Target, a bacterial pyrrolidone-carboxylate peptidase: MEILVTGFEPFGGETTNPSMELVKALEPQIGEAHIHTAILPVTASGGLQAALQAIEKIGPDAVVCVGQAGGRCAVTVERVAVNVDDFSIPDNEGQQPRNVPIVEGGPDAYLSTLPLEKMVEGMRGAGVPAAISNSAGTYVCNHVMYGVAHYLAQYKPTAKSGFIHIPYLPQQVLDKPDKPSMGLELALRGITAGLEVLAASK

Starting binder, a nanobody: ELQLVESGGGLVQAGGSLTVSCAASGRSFVIPNMGWSRQAPGKERELVAVIIRLIKIEYADTVKGRFTISRDNAKNTLYLQMNSLKPEDTAMYYCAAKTFQRPNKLYWGQGTQVTVSG

Structure prediction before any mutation:
């Protein structure tokens, strides 16, 4: 089983991104799955384009995009991507689309095809706080989740895809006492447990 | 709206080489399909070379081995390197694209003239 796992470069003035650090730390094989990795720009077009290029090069059976969700206390597996760009801040190239479709004439939403409940159970079984999230937002993470799902529906409908959000790293919130965080080792353990569940599924 | 602007055309002697380029500008788009077509006077527009699904390259038989299509994804710029040019390669060269965001719309540039003498 070939799994592509993506992370994101830093954005919003930060010097790191927990998803980039996590993806760099992933083992190249988890269970019987071979893990391929990519780091995406935090731009609507660039991030999605890089993800689609990796998909075409690798031909993965599953695509798991990982991103930062500041303010969340747990690893969250996203149920749905919506066909809306509504950026509350500009992306890293200064684009800020407001309430426009990602794909004109595309479906309103794509559900994740990852085994969400089993992945969350596996993460919790490994001692990691985890939950299903019902909104990935309307920023770059949602854009990439929607775009990957739409692309695979057209060109490789047997491939699974979804998105997982992870909290801030502790070093990102040293001066933000009201913001939750999760250590990289714990987030990595959670994502690894989720990938083990995915690798065991068909 | 996506705008496509070709450049680099000109006059070249038979056997010579020329590179034409196409800059994609405007709103930021994902462009999985980009390519070159050409139209000689009195003839129909014909496909020359295309990049499909970001990485798959196809050429017309008449240019295989002589022309190389490539793209710079960071600049959203498409190139056509033309070697061993022949008088029959004389044409207006047009850039075309389809975007991920607007899959039912085909965008065209205004073209750049390539003239091969001798």
């Amino acid at each position: 089983m070939e799994i592509l796992v993506t992370g994101f470069e830093p954005f919003g003035g930060e010097t790191t991104n927990p998803s980039m650090e996590l993806v760099k730390a992933l083992e190249p094989q988890i269970g019987e799955a071979h893990i391929h990795t990519a780091i995406l720009p935090v731009t609507a077009s660039g991030g999605l384009q890089a993800a689609l290029q990796a998909i075409e090069k690798i031909g993965p059976d599953a695509v798991v995009c990982v991103g930062q969700a500041g303010g969340r206390c747990a690893v969250t597996v996203e149920r749905v991507a919506v066909n809306v760009d509504d950026f509350s801040i500009p992306d890293n190239e200064g684009q800020q689309p407001r309430n426009v479709p990602i794909v004109e004439g595309g479906p309103d939403a794509y559900l994740s095809t990852l085994p969400l409940e089993k992945m969350v159970e596996g993460m919790r079984g490994a001692g990691v706080p985890a939950a299903i999230s019902n909104s990935a937002g309307t920023y770059v993470c949602n854009h990439v989740m929607y775009g990957v799902a739409h692309y695979l529906a057209q060109y490789k409908p047997t491939a699974k895809s979804g998105f997982i959000h992870i909290p801030y790293l502790p070093q990102q919130v040293l001066d933000k006492p009201d913001k939750p965080s999760m250590g990289l080792e714990l987030a990595l353990r959670g994502i690894t447990a989720g990938l083990e569940v995915l690798a065991a599924s068909k | 709206e996506l705008q496509l602007v070709e450049s680099g055309g000109g006059l070249v002697q038979a056997g010579g080489s020329l590179t034409v380029s196409c800059a994609a500008s405007g709103r930021s788009f994902v462009i999985p399909n980009m390519g070159w077509s050409r139209q000689a006077p009195g003839k129909e527009r014909e496909l020359v070379a295309v990049i499909i699904r970001l990485i798959k390259i196809e050429y017309a038989d008449t240019v295989k081995g002589r022309f190389t299509i490539s793209r710079d994804n960071a600049k959203n710029t498409l190139y056509l390197q033309m070697n061993s040019l022949k008088p029959e390669d004389t044409a207006m060269y047009y850039c075309a694209a389809k975007t991920f965001q607007r899959p039912n719309k085909l965008y065209w540039g205004q073209g750049t003239q390539v003239t091969v003498s001798g």

The target site includes a helical stretch from Ser45 to Lys57, another carrying His150, Tyr151 and Tyr155, and a loop around Glu104. Numbering runs sequentially along each chain, without an antibody scheme. All structures and binding effects are computed, not measured. Each variant mutates the template, meaning the best binder so far.

## Variant 1

Binder Arg53 forms a salt bridge with target Glu56, while binder Phe100 nestles among target Leu48, Leu52, Val103 and Tyr151. Do Arg53→His and Phe100→Tyr make this a weaker binder?

Prediction: Yes, much weaker, with no reliable bound pose. Losing the charge or burying a hydroxyl could be responsible.

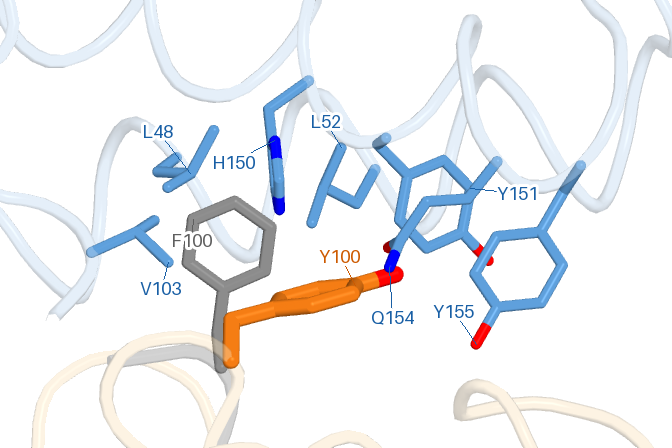
Phe100→Tyr overlaid on the template pose, old side chain gray and new orange, with target residues including Leu48 and Tyr151 in blue. Here and below, any dashes link polar atoms that lie close in one sampled model; a bond that most other predictions lack is treated as absent in the text.

## Variant 2

In CDR1, Val30 rests against target Ser45, Leu48 and Gln49. Does Val30→Thr weaken or strengthen binding?

Prediction: It strengthens binding, and this becomes the template. Threonine still touches Gln49 and hydrogen-bonds to the Ser45 backbone, while binder Ile31 and Asn73 gain hydrogen bonds to that helix. A hydroxyl on a valine-sized side chain probably suits this polar spot.

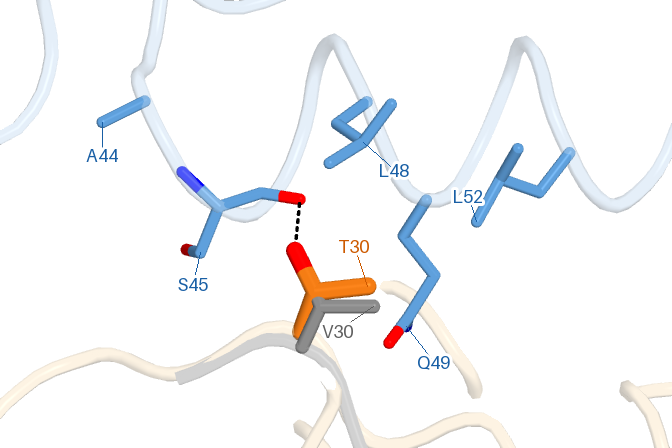
Val30→Thr beside target Ser45, Leu48 and Gln49.

## Variant 3

Binder Ser28 and Thr30 hydrogen-bond to target Ser45, which Phe29 grazes; binder Pro103 meets target Val103. Should Ser28→Tyr, Phe29→Asn, Thr30→Tyr and Pro103→Trp together keep, gain or lose binding?

Prediction: Likely a heavy loss. No convincing complex forms, perhaps because three new aromatic side chains crowd the interface.

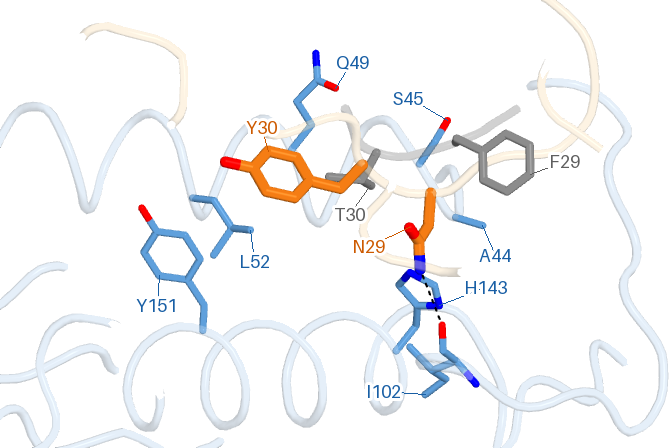
Thr30→Tyr and Phe29→Asn near target Ser45, Gln49 and His143.

## Variant 4

In CDR2, Ile55 leans on target Glu56. With Ile55→Val, would the complex be more or less stable?

Prediction: About equally stable, so the template stays. Valine keeps the contact, suggesting that isoleucine's extra carbon adds little.

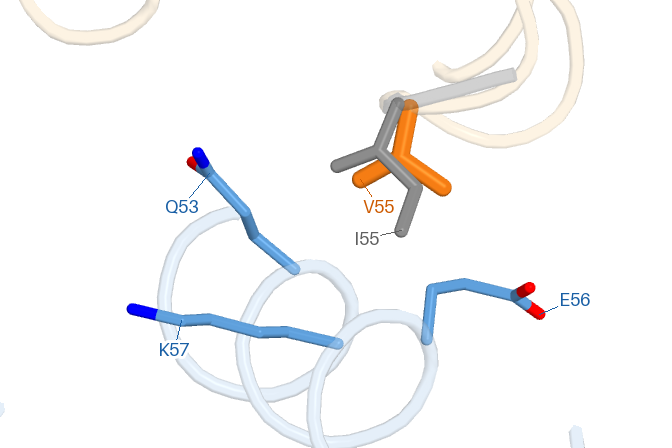
Ile55→Val beside target Gln53, Glu56 and Lys57.

## Variant 5

Binder Leu54 lies against target Gln49, Leu52 and Gln53. What does Leu54→Gly do to binding?

Prediction: It weakens binding greatly, leaving no dependable pose. Glycine probably removes needed packing and loosens CDR2.

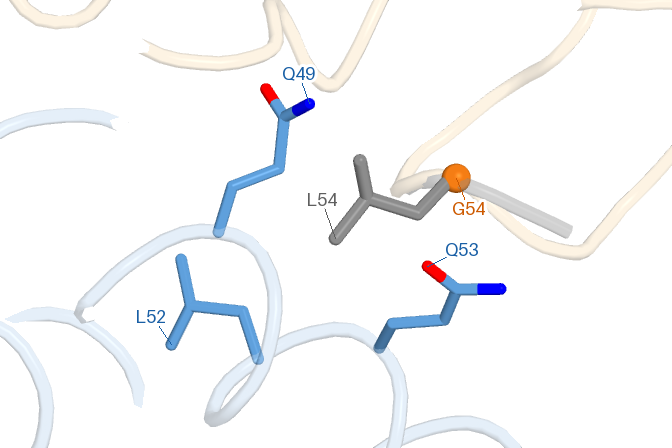
Leu54→Gly overlaid on the template pose, near target Gln49, Leu52 and Gln53.

## Variant 6

Binder Thr30, Ile55 and Phe100 touch target Ser45, Glu56 and Leu52 respectively; binder Gln101 pairs backbones with target Glu104. Where does a variant with Thr30→Ile, Ile55→Arg, Phe100→Ser and Gln101→Lys land relative to the template?

Prediction: Far below it, without a settled pose. Losing the threonine hydroxyl and the aromatic ring may both contribute.

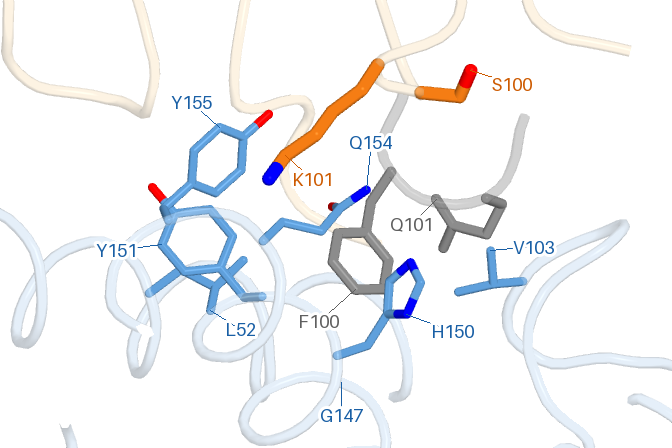
Phe100→Ser and Gln101→Lys overlaid on the template pose, near target Val103 and His150.

## Variant 7

Binder Ser28 and Thr30 bond to target Ser45, binder Arg53 pairs with target Glu56, and binder Phe100 fills the hydrophobic pocket. Do Ser28→Thr, Thr30→Leu, Arg53→Tyr and Phe100→Arg make a weaker binder?

Prediction: Yes, far weaker, with no credible docking. Placing a charge in that pocket is one plausible cause.

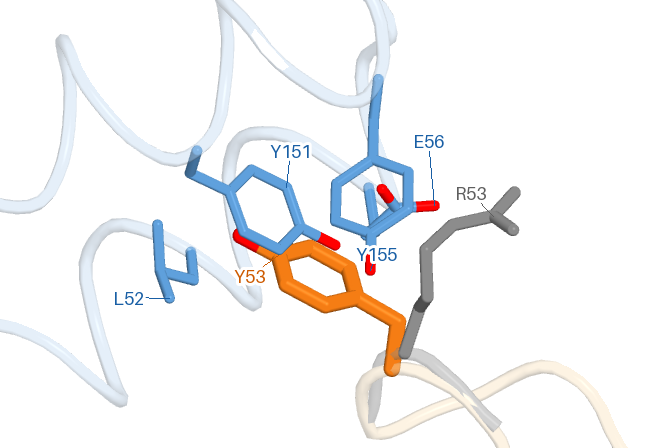
Arg53→Tyr overlaid on the template pose, near target Glu56 and Tyr155.

## Variant 8

Binder Leu54 spans target Gln49, Leu52 and Gln53. Does Leu54→Val weaken or strengthen binding?

Prediction: It strengthens binding and is carried forward. Valine retains Leu52 and Gln53, although binder Asn73 loses its hydrogen bond to Gln49. A compact side chain may fit better, but contacts alone do not explain the gain.

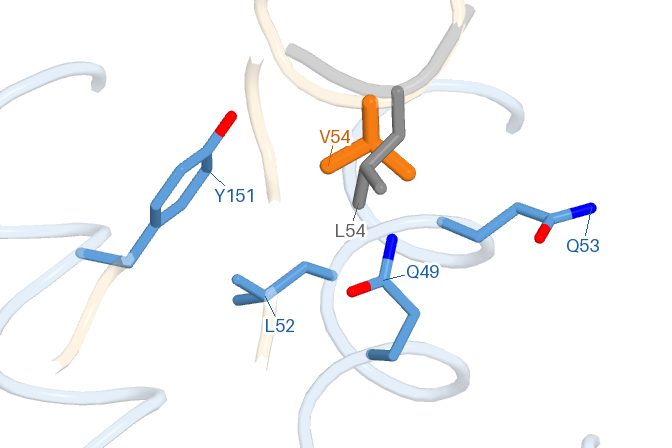
Leu54→Val beside target Gln49, Leu52 and Gln53.

## Variant 9

In CDR1, Phe29 only brushes target Ser45, and Asn33 has no lasting target contact. Is the variant with Phe29→Ser and Asn33→Asp expected to keep, gain or lose binding?

Prediction: Likely to gain, and both mutations join the template. Neither adds a contact, so the reason is unclear.

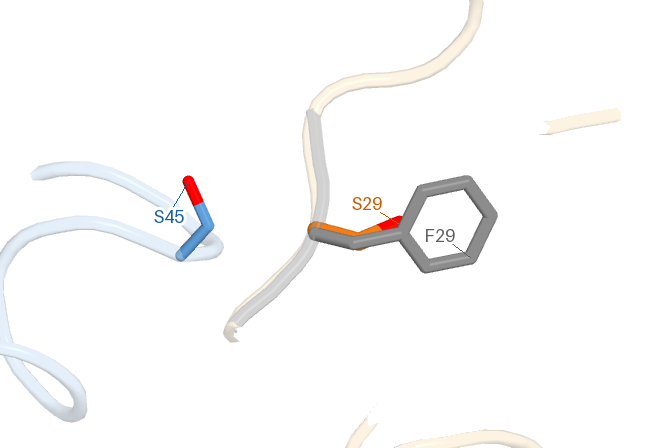
Phe29→Ser beside target Ser45.

## Variant 10

Binder Val54 sits on target Leu52 and Gln53. Would Val54→His make the complex more or less stable?

Prediction: Much less stable. Histidine also reaches target Gln49, but binder Ile31 loses its hydrogen bond there, and binder Phe100 leaves target Tyr151. The bulkier, polar ring may displace its neighbours.

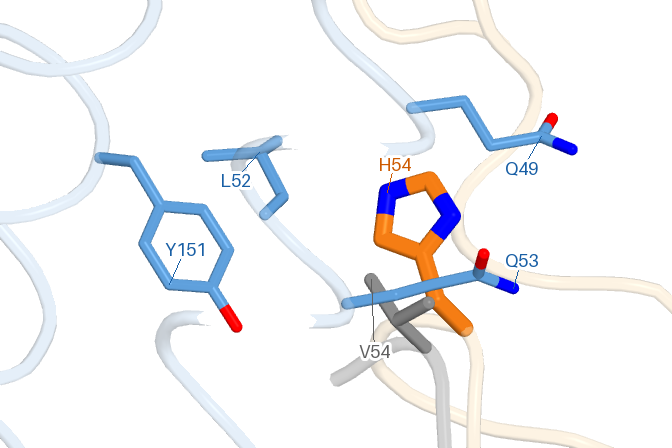
Val54→His beside target Gln49, Leu52 and Gln53.

## Variant 11

Binder Thr30 bonds to target Ser45, and Ile55 touches target Glu56 and Lys57. Binder Arg53 and Arg102 form salt bridges with target Glu56 and Glu104 respectively. What do Thr30→Asn, Arg53→Tyr, Ile55→Leu and Arg102→Lys do to binding?

Prediction: They weaken it sharply, and no clear pose emerges. Disturbing all three binding loops may be too much.

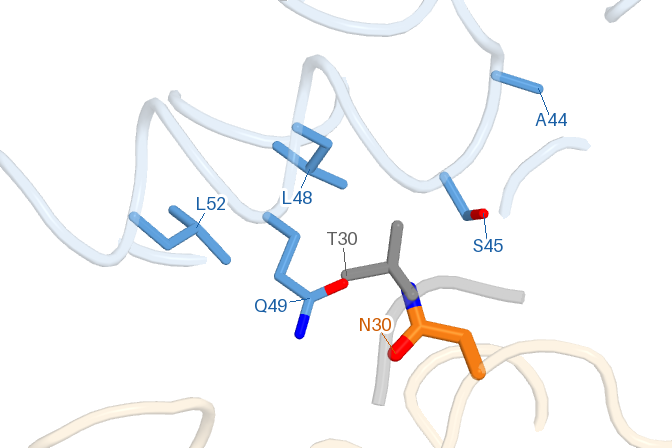
Thr30→Asn beside target Ser45, Leu48 and Gln49.

## Variant 12

In CDR3, Phe100 is enclosed by target Leu48, Leu52, Val103, Gly147, His150 and Tyr151. Where does Phe100→Trp land relative to the template?

Prediction: Far below it, with no trustworthy pose. The larger ring probably overfills the pocket.

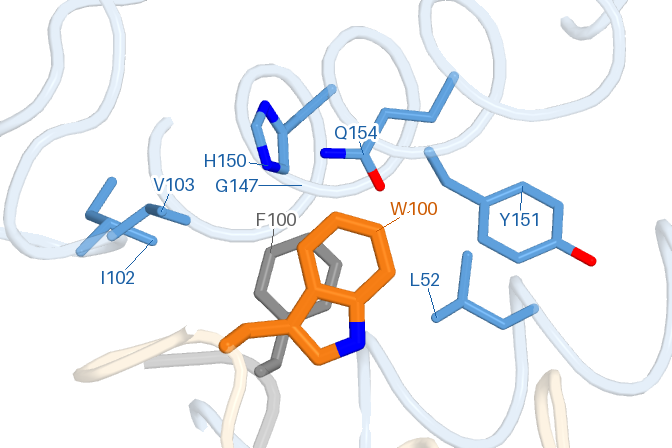
Phe100→Trp near target Leu52, Val103, His150 and Tyr151.

## Variant 13

Binder Pro32 just grazes target Gln49. Does Pro32→Ile make this a weaker binder?

Prediction: Yes, much weaker. Isoleucine reaches target Tyr151 and Tyr155, and the nanobody shifts. Binder Ser29 takes over target Ser45, Leu48 and Gln49 from Thr30, apparently a poor exchange in this template.

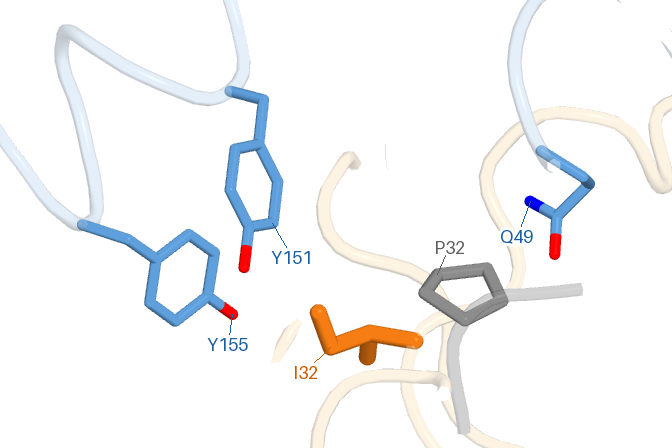
Pro32→Ile near target Gln49, Tyr151 and Tyr155.

## Variant 14

Binder Gln101 hydrogen-bonds to the backbones of target Pro101 and Glu104. Does Gln101→Asp weaken or strengthen binding?

Prediction: Neither; binding is about steady and the template stays. The Pro101 bond goes, but the backbone pairing with Glu104 survives and presumably matters more.

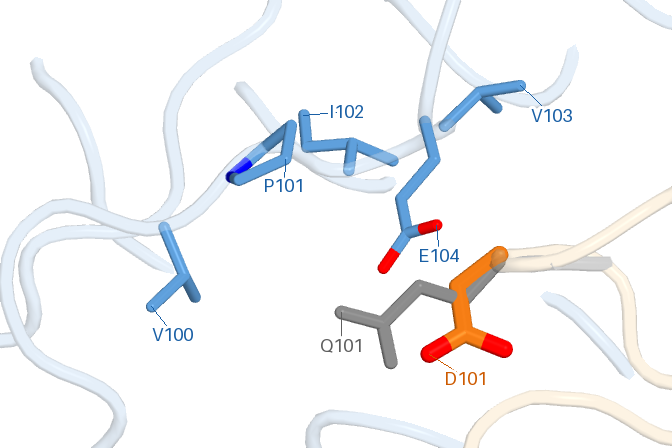
Gln101→Asp beside target Pro101 and Glu104.

## Variant 15

Binder Thr30, Ile31, Arg53 and Val54 line one target helix, meeting Ser45, Gln49, Glu56 and Leu52 respectively. Should Thr30→Leu, Ile31→Pro, Arg53→Asn and Val54→Met together keep, gain or lose binding?

Prediction: Likely a severe loss, with no reliable placement. Lost polar contacts or a proline-distorted backbone could explain it.

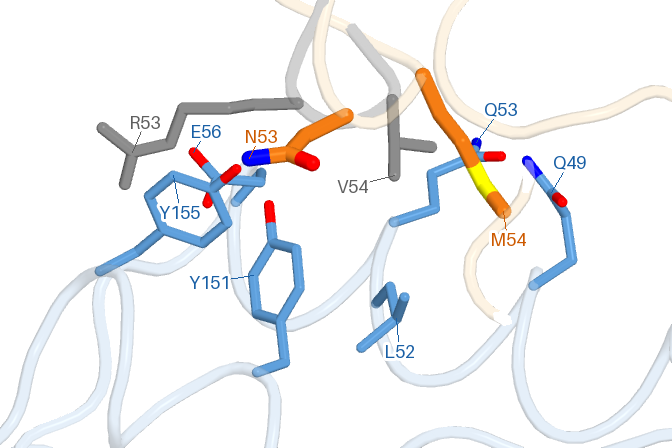
Val54→Met and Arg53→Asn overlaid on the template pose, near target Leu52 and Glu56.

## Variant 16

Binder Ser28 hydrogen-bonds to target Glu93, Pro32 skims target Gln49, Phe100 occupies the pocket, and Arg102 pairs with target Glu104. With Ser28→Thr, Pro32→Ile, Phe100→Leu and Arg102→Ile, would the complex be more or less stable?

Prediction: More stable, giving a new template with a shifted pose. Ile32 lies on target Tyr151 and Tyr155, while Leu100 touches target His150 and Tyr151, adding a backbone hydrogen bond to His150. Binder Ile102 pairs backbones with Glu104. Binder Ser29 replaces Thr30 at target Ser45 and Gln49 and also bonds to target His143, while Thr28 makes little contact.

Pro32→Ile alone fares badly, so its companions probably help accommodate the shift, though none can be credited separately.

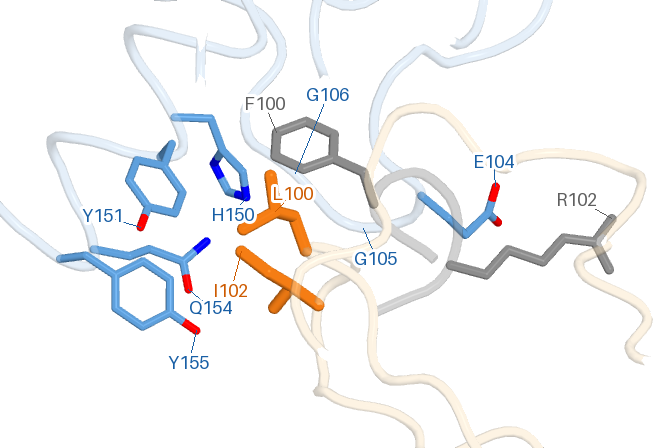
Phe100→Leu and Arg102→Ile near target Glu104, His150 and Tyr151.

## Variant 17

Binder Thr28 lightly brushes target Ser45 and Gln49. What does Thr28→Gly do to binding?

Prediction: It weakens binding greatly. Glycine grazes target Ile102, and binder Ser29 loses its hold on target Ser45, Gln49 and His143. Threonine may help by keeping CDR1 in shape.

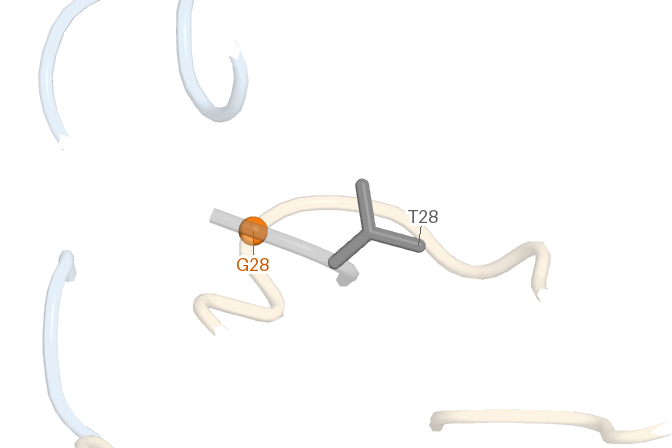
Thr28→Gly, with the template overlaid on the new pose and no target residue near enough to draw.

## Variant 18

Binder Arg53 rests on target Glu56 and Tyr155, and binder Val54 on target Leu52 and Gln53. Where does the variant with Arg53→Lys and Val54→Pro land relative to the template?

Prediction: Far below it, without a convincing pose. The charge is preserved, so lost arginine packing or a proline-strained loop seems the likelier cause.

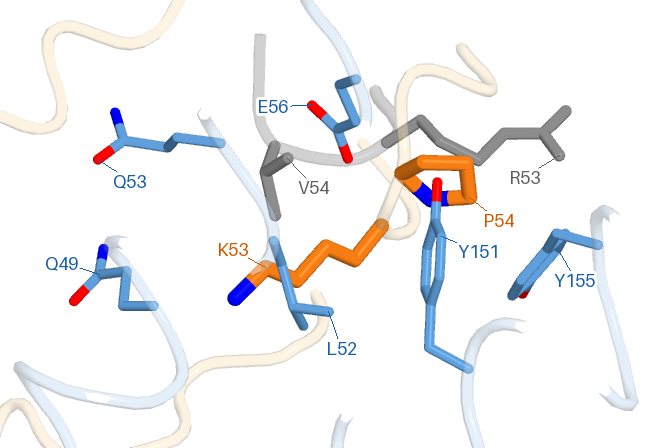
Arg53→Lys and Val54→Pro near target Leu52, Glu56 and Tyr155.

## What the target wants

The best design is variant 16, which inherits the mutations of variants 2, 8 and 9 and is predicted to bind far better than the start, with a confidently modelled interface: ELQLVESGGGLVQAGGSLTVSCAASGRTSTIIDMGWSRQAPGKERELVAVIIRVIKIEYADTVKGRFTISRDNAKNTLYLQMNSLKPEDTAMYYCAAKTLQIPNKLYWGQGTQVTVSG

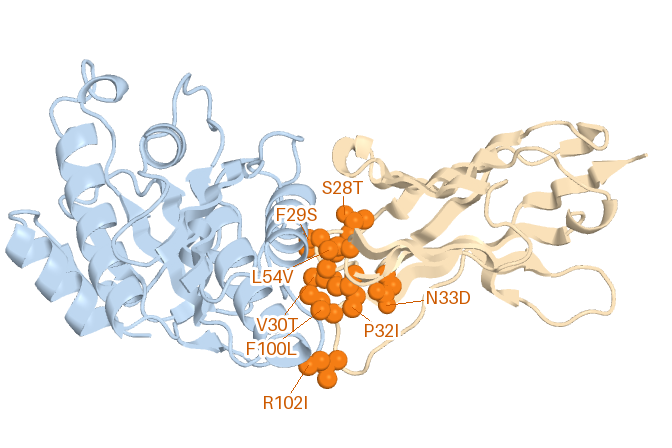
The final complex, target pale blue and binder pale orange, with side chains that differ from the start as orange spheres.

Along the target helix bearing Ser45 and Gln49, the predictions favor small polar CDR1 residues, Ser29 and Thr30, with backbone hydrogen bonds from binder positions 29 and 31. Farther along, they favor a compact hydrophobic valine at binder position 54 and isoleucine or valine at 55. Binder Arg53 is worth keeping against target Glu56 and Tyr155, although it is never mutated alone.

Around target His150, Tyr151 and Tyr155, the predictions favor aliphatic residues at binder positions 32, 100 and 102, introduced together with Thr28, plus a CDR3 backbone pairing with target Glu104. They disfavor glycine at 28 or 54, histidine at 54, tryptophan at 100, and isoleucine at 32 without its companion mutations.